Researcher: The target is a DUF2914 domain-containing protein.

Target sequence: MAKRFDRSLMAGLVLGALIAASSAPPAVARELPLILITLTSPVSRGHDARVAVRTAPGTQCMLLFHYQAGATAKNLAMPKRADDKGRVSWRWRVDPHAVPGSWPIVVHCTDEFKGSVEQRRLEMPFVVR

Starting minibinder: QDEFEKKMIKMHLKYVKLLRELEKAIAAGKSSSEIAKALKKLDDEKEYMMKEYEEYLKKFAKQ

Structure prediction before any mutation:
């Protein structure tokens, strides 16, 4: 393999990274929390399920199912605002014709603060029986 | 699956940006016409997110 001494290895030269402020300063200080409070799992088809999380107050959160939320769950992708205590939750009935299994369920929360976007993603196994 | 989630997250980020733009316009006392335009952009993005999610679910119903 021929050694490229040009730009790519000059990039290693910029590696003088050891140098200057080797790490960029953090752009925005706020860390967005995202903690699971409760999840109804396992759950039988045809029964109600709930997920609740805590994040920063006023943060917008979205719930995603990847396989068997069914049409009855389509508005669960609508963003919801976390309340003054940072809580947000969703409740749905598991489709009676859902496929049993362990499926990923995702909560994505995001906000914009001082022109910077903050986001967190939480993935959990959701067991349908 | 990963591609769908990436698309939905991208739309979610855009939705929040539009929401904050609407809030800034209201706080700045923008005209009702300007506020209505900002609200329409937000509502259009919301409907796009719901439509994409519904289409995704239909794909699995056909399998």
């Amino acid at each position: 393999m021929a050694k490229r001494f040009d730009r790519s290895l000059m990039a290693g030269l910029v590696l003088g990274a050891l140098i200057a402020a080797s790490s960029a300063p953090p752009a925005v200080a706020r860390e967005l929390p995202l903690i699971l409070i409760t999840l109804t799992s396992p759950v039988s088809r045809g029964h109600d399920a709930r997920v609740a999380v805590r994040t920063a107050p006023g943060t917008q959160c979205m719930l995603l199912f990847h396989y068997q939320a069914g049409a009855t769950a389509k508005n669960l992708a609508m963003p919801k605002r976390a309340d003054d205590k940072g809580r947000v939750s969703w409740r749905w009935r598991v489709d009676p014709h859902a496929v049993p299994g362990s499926w990923p369920i995702v909560v994505h929360c995001t906000d914009e603060f001082k022109g910077s976007v903050e986001q967190r993603r939480l993935e959990m196994p959701f067991v349908v029986r | 699956q990963d591609e769908f989630e990436k698309k939905m997250i991208k739309m979610h980020l855009k939705y929040v940006k539009l929401l904050r733009e609407l809030e800034k316009a209201i706080a700045a006392g923008k005209s009702s016409s300007e506020i209505a335009k900002a609200l329409k952009k937000l509502d259009d993005e919301k409907e796009y997110m719901m439509k994409e999610y519904e289409e995704y679910l239909k794909k699995f119903a056909k399998q």

Modeller: All structures and binding outcomes here are computed predictions, not laboratory measurements.

Researcher: Binder Arg20, on helix 1, forms a salt bridge with target Asp111 and hydrogen-bonds to the backbone of target Gly58. If we introduce Arg20Val, should we expect improvement?

Modeller: No, expect a decline, so the starting sequence remains the working design. Valine rests against target Glu112 but can make neither polar link, which probably explains the loss.

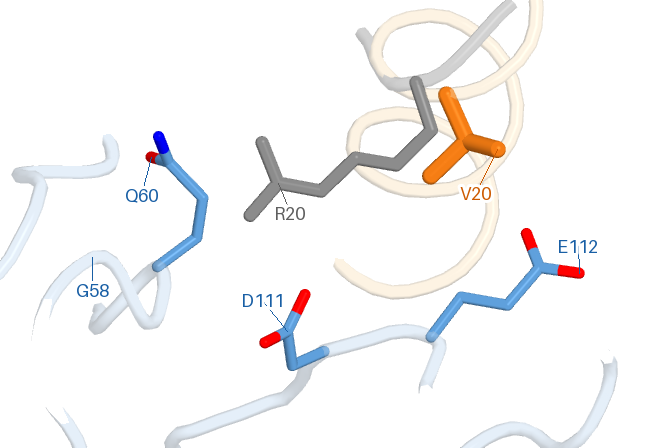
Arg20Val near target Gly58, Asp111 and Glu112, with the old side chain gray, the new one orange and target residues blue. These views use one predicted model apiece and draw its polar contacts as dashes; some don't hold up in repeat predictions, and the text doesn't count them.

Researcher: Binder His12, on helix 1, nestles among target Cys61, Met62, Pro79, His108 and Thr110, hydrogen-bonding to His108 and the Gln60 backbone. Binder Glu54, on helix 2, salt-bridges target Lys74. Does His12Thr with Glu54Asp weaken or strengthen the association?

Modeller: It greatly weakens the predicted association, and the binder cannot be placed reliably. Threonine may be too short to fill the histidine's site, but either mutation could contribute.

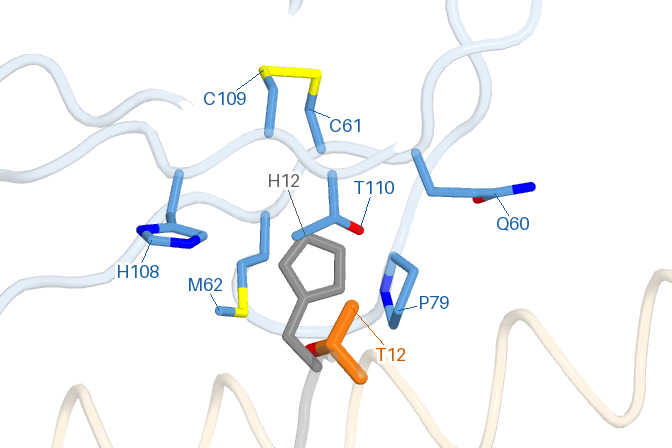
His12Thr among target Gln60, Met62, Pro79 and His108.

Researcher: Back at the arginine that holds target Gly58 and Asp111, is Arg20Lys predicted to bind more strongly?

Modeller: No, it appears comparable, and arginine stays. Lysine loses the backbone hydrogen bond, keeps the salt bridge and touches target Glu112. Positive charge seems to be what matters beside this acidic patch.

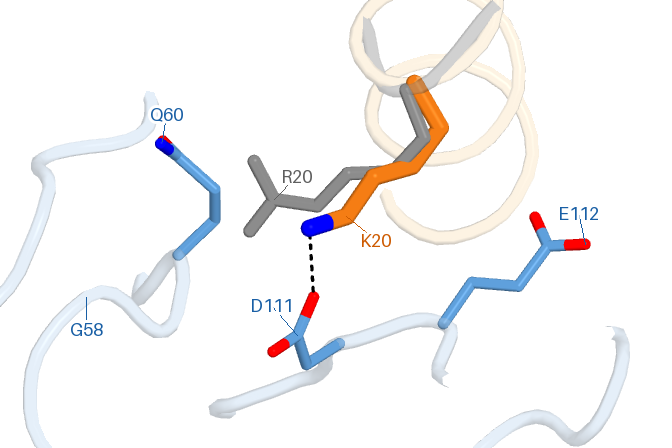
Arg20Lys beside target Gly58, Asp111 and Glu112.

Researcher: Binder Ile9, on helix 1, leans on target His108. Ile9Val plus Arg20Leu, at the partner of target Asp111: good idea or bad idea for binding?

Modeller: Bad idea; predicted binding drops sharply. Valine still reaches target His108, while leucine meets target Glu112 and loses both of arginine's polar links. The missing charge probably hurts again, and the smaller residue at position 9 may add to the cost.

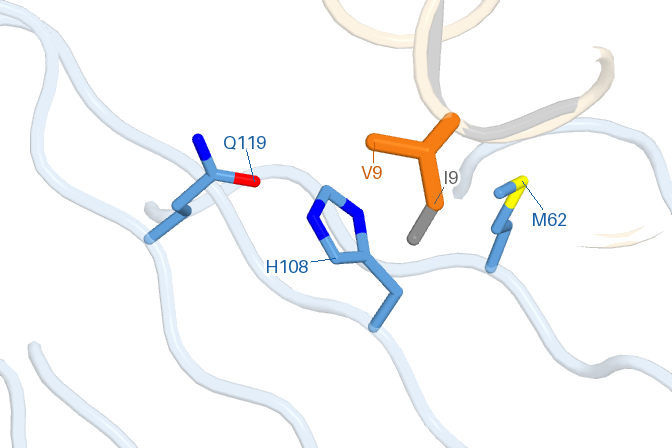
Ile9Val near target Met62, His108 and Gln119, with the old binder overlaid on the new pose.

Researcher: Binder Lys17, on helix 1, only grazes target Glu112, while binder Glu54 pairs with target Lys74. Should we expect Lys17Glu with Glu54Leu to improve the binder?

Modeller: No, expect a decline. The new glutamate finds no lasting partner, and leucine merely brushes target Lys74. Negative charge near the acidic patch, or a nonpolar group beside lysine, may be unfavorable; this round cannot separate them.

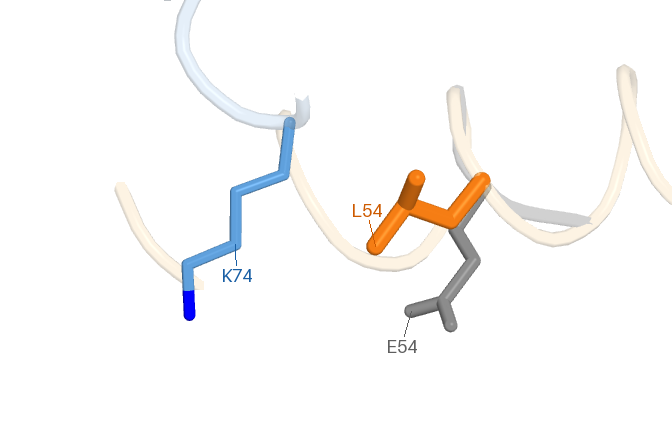
Glu54Leu beside target Lys74.

Researcher: Does Ile9Met, at the contact with target His108, weaken or strengthen the association?

Modeller: It weakens it in the prediction. Methionine keeps that contact and also reaches target Arg121, so the contacts do not explain the decline.

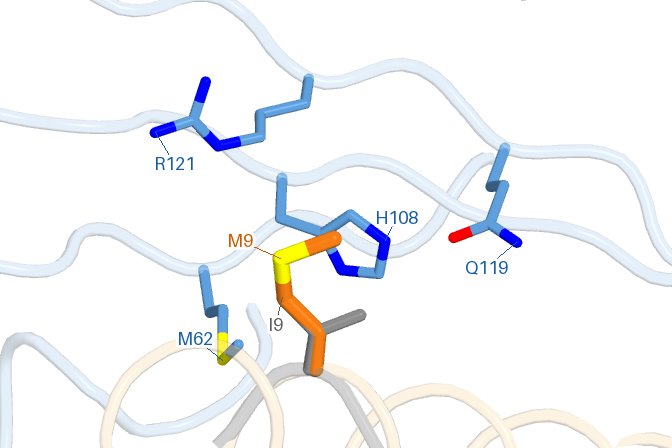
Ile9Met near target Met62, His108 and Arg121.

Researcher: Binder Tyr15, on helix 1, lies against target Pro79. Is Tyr15Leu predicted to bind more strongly?

Modeller: No, it appears to bind more weakly. Leucine still meets the proline, but binder Tyr53 loses its hold on target Leu64 and the Phe65 backbone. Aromatic rings stack well on proline, which may help seat the binder.

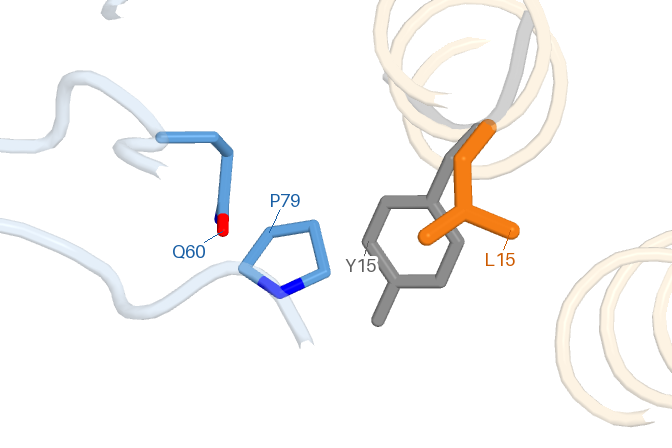
Tyr15Leu beside target Gln60 and Pro79.

Researcher: Glu54Asn alone, at the salt bridge to target Lys74: good idea or bad idea?

Modeller: Neither, really. Predicted binding holds steady, and the working design is still the original. Asparagine lies along the lysine without a salt bridge, suggesting that this charge pair is dispensable.

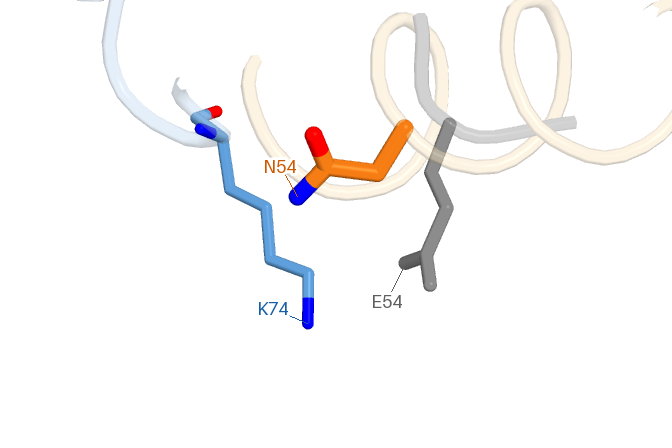
Glu54Asn beside target Lys74.

Researcher: Binder Tyr53, on helix 2, touches target Leu64, Ala73, Lys74 and Ala77 and hydrogen-bonds to the Phe65 backbone. If we introduce Tyr53Val, should we expect improvement?

Modeller: Yes, improvement is expected, and Tyr53Val enters the working design. Valine touches only target Ala73 and Lys74, and binder Phe60 leaves target Tyr67. Lost contacts hardly explain a gain, though a compact side chain may let helix 2 settle more comfortably.

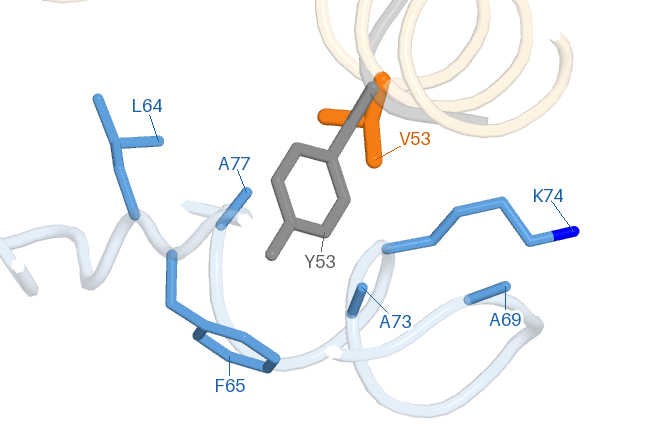
Tyr53Val among target Leu64, Phe65, Ala73, Lys74 and Ala77.

Researcher: Binder Leu13, on helix 1, now rests on target Thr110 and Gln119. Binder Tyr56, on helix 2, lies against target His66 and hydrogen-bonds to it. Does Leu13Val with Tyr56Asn weaken or strengthen the association?

Modeller: It strengthens the modelled association, and both carry forward. The pose shifts, with valine meeting target Val117 and asparagine just skimming target Phe65 and Tyr67. Binder Gln1 gains a hydrogen bond to the target's Phe65 backbone, while binder Met49 and Leu57 reach target Met78 and Thr72, respectively. Reduced bulk may permit this seating, though neither mutation can be credited alone.

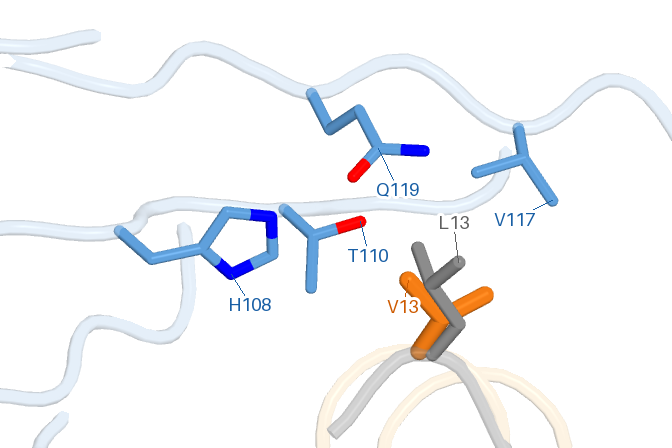
Leu13Val near target Thr110, Val117 and Gln119.

Researcher: Binder Phe60, on helix 2, now sits among target Tyr67, Gly70, Thr72, Asp95, His97 and Ala98. Binder Arg20 still holds target Gly58 and Asp111. Is Arg20Lys with Phe60Leu predicted to bind more strongly?

Modeller: No, it appears comparable, so neither is kept. In a shifted pose, lysine preserves the salt bridge, while leucine only grazes target His66, Tyr67 and Gln68. The ring may contribute less than its contacts suggest.

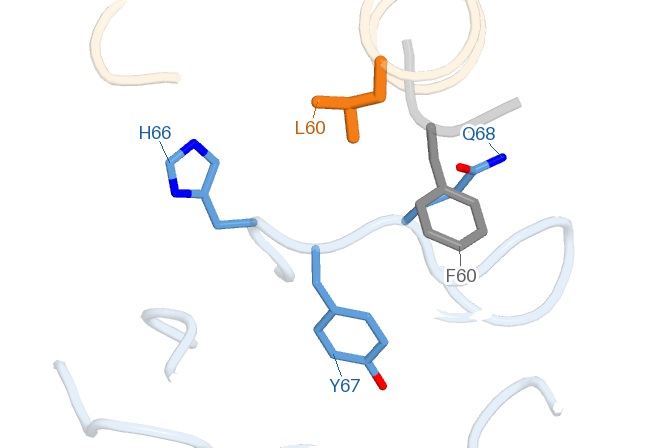
Phe60Leu near target His66, Tyr67 and Gln68, with the old binder overlaid on the new pose.

Researcher: On helix 1, binder Phe4 touches target Leu64, and binder Val13 touches target Val117. Phe4Tyr with Val13Pro: good idea or bad idea?

Modeller: Bad idea; predicted binding falls steeply, and no dependable pose emerges. Proline disrupts backbone hydrogen bonding in mid-helix, making it the likelier culprit, although the tyrosine's effect is not isolated.

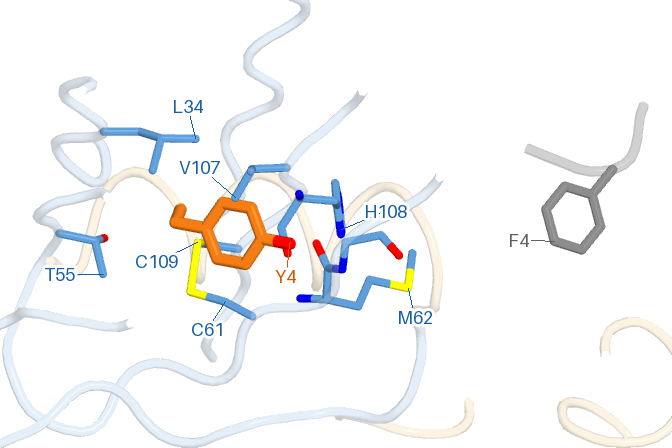
Phe4Tyr with target Cys61, Met62, Leu63 and His108, the variant overlaid on the earlier design's pose.

Researcher: Should we expect improvement from Phe60Leu alone, replacing the ring that lies between target Tyr67 and the loop around His97?

Modeller: No, expect no meaningful change, and phenylalanine stays. Leucine settles against target Tyr67 and Gln68, so a smaller hydrophobic residue apparently suffices.

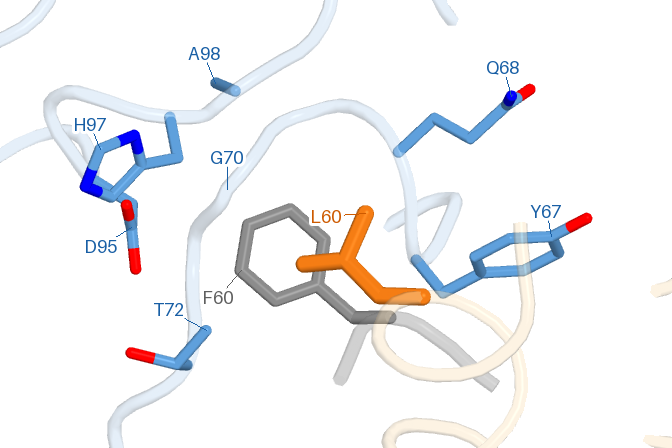
Phe60Leu among target Tyr67, Gln68, Thr72 and His97.

Researcher: On helix 2, binder Met50 contacts target Lys74 and Met78, and binder Lys59 contacts target Tyr67. Does Met50Lys with Lys59Glu weaken or strengthen the association?

Modeller: It is predicted to do neither, so the working design stands. The new lysine keeps both of methionine's partners, probably through its long hydrocarbon stem. Glutamate has no persistent contact, suggesting that position 59 adds little.

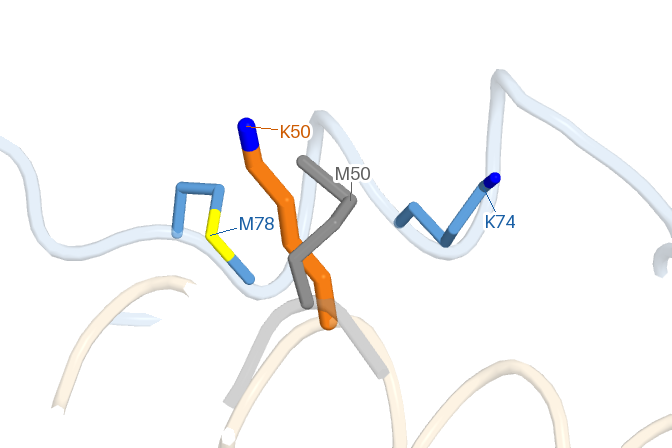
Met50Lys beside target Lys74 and Met78.

Researcher: Take binder Phe4, on target Leu64, and binder Phe60, on target Tyr67 and the nearby loops. Is Phe4Asp with Phe60Leu predicted to bind more strongly?

Modeller: No, it appears to bind more weakly. Aspartate makes no stable contact, while leucine touches target His66 and hydrogen-bonds through its backbone to target Gln68. Since Phe60Leu alone is neutral, the likely cause is Phe4Asp removing hydrophobic cover from target Leu64.

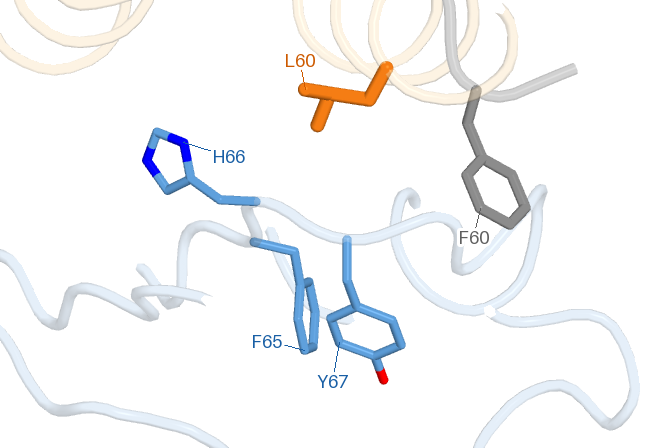
Phe60Leu near target Phe65, His66 and Tyr67, with the old binder overlaid on the new pose.

Researcher: Binder Leu19, on helix 1, rests on target Gln60, and the binder's terminal Gln63 on target Tyr67. Leu19His with Gln63Val: good idea or bad idea?

Modeller: Neither; computed binding holds steady, and the pair is not adopted. Histidine hydrogen-bonds to target Gln60 and Arg81, but valine finds no regular partner and binder Arg20 loses its bond to target Gly58. Gains and losses may cancel.

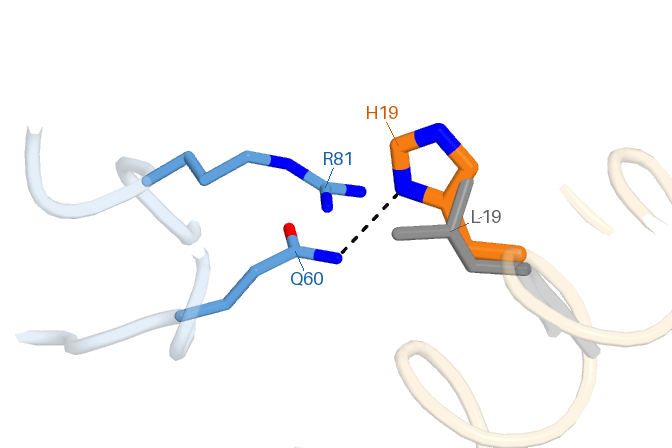
Leu19His beside target Gln60 and Arg81.

Researcher: Binder His12 still occupies its site, bonded to target Gln60 and His108, and binder Lys46, on helix 2, touches target Met78. If we introduce His12Tyr with Lys46Arg, should we expect improvement?

Modeller: No, expect a large decline. Arginine keeps the methionine contact, and tyrosine hydrogen-bonds to the backbones of target Gln60, His108, Cys109 and Thr110. However, binder Phe4, Ile9 and Lys59 lose target Leu64, Met62 and Tyr67, respectively. The larger ring may pry other parts of the interface apart, though this round does not isolate it.

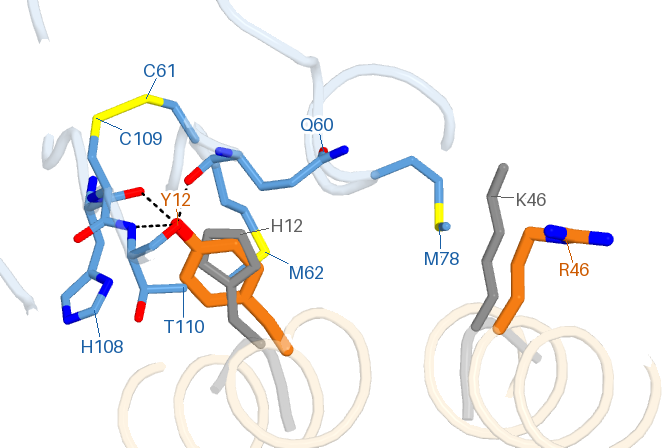
His12Tyr and Lys46Arg with target Gln60, Met62, Met78, His108 and Thr110.

Researcher: Which design comes out best overall?

Modeller: The one carrying Leu13Val, Tyr53Val and Tyr56Asn. It is predicted to bind far better than the start, with a confidently modelled interface.

Final sequence: QDEFEKKMIKMHVKYVKLLRELEKAIAAGKSSSEIAKALKKLDDEKEYMMKEVEENLKKFAKQ

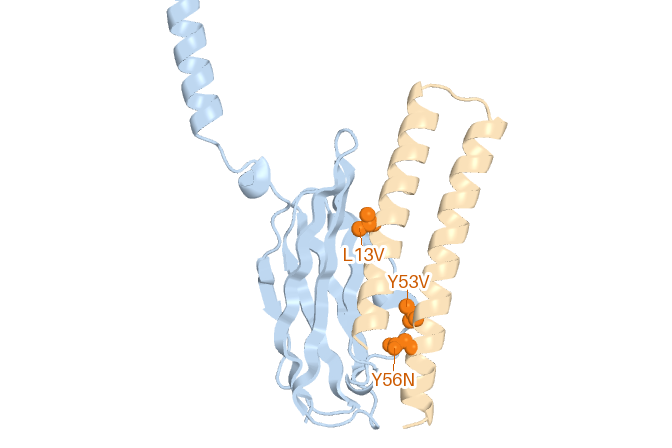
The whole final complex, with the target pale blue, the binder pale orange and side chains that differ from the start as orange spheres.

Researcher: What does this target want from a binder?

Modeller: On binder helix 1, the predictions favor histidine at 12, between target Gln60 and His108, and a positive charge at 20, facing target Asp111. Around them, they favor phenylalanine at 4 on target Leu64, isoleucine at 9 on target Met62 and His108, and tyrosine at 15 on target Pro79.

They also favor less bulk in places: valine at binder position 53, against target Lys74, and valine at 13 together with asparagine at 56. Binder positions 19, 50, 59, 60 and 63 look tolerant of the substitutions tried, and 54 accepts asparagine.

The predictions argue against nonpolar residues at 20 and aspartate at 4 and, on evidence from paired mutations, against replacing His12 or putting proline inside helix 1. Extra contacts alone are a poor guide to predicted binding; how the whole binder sits appears to matter more.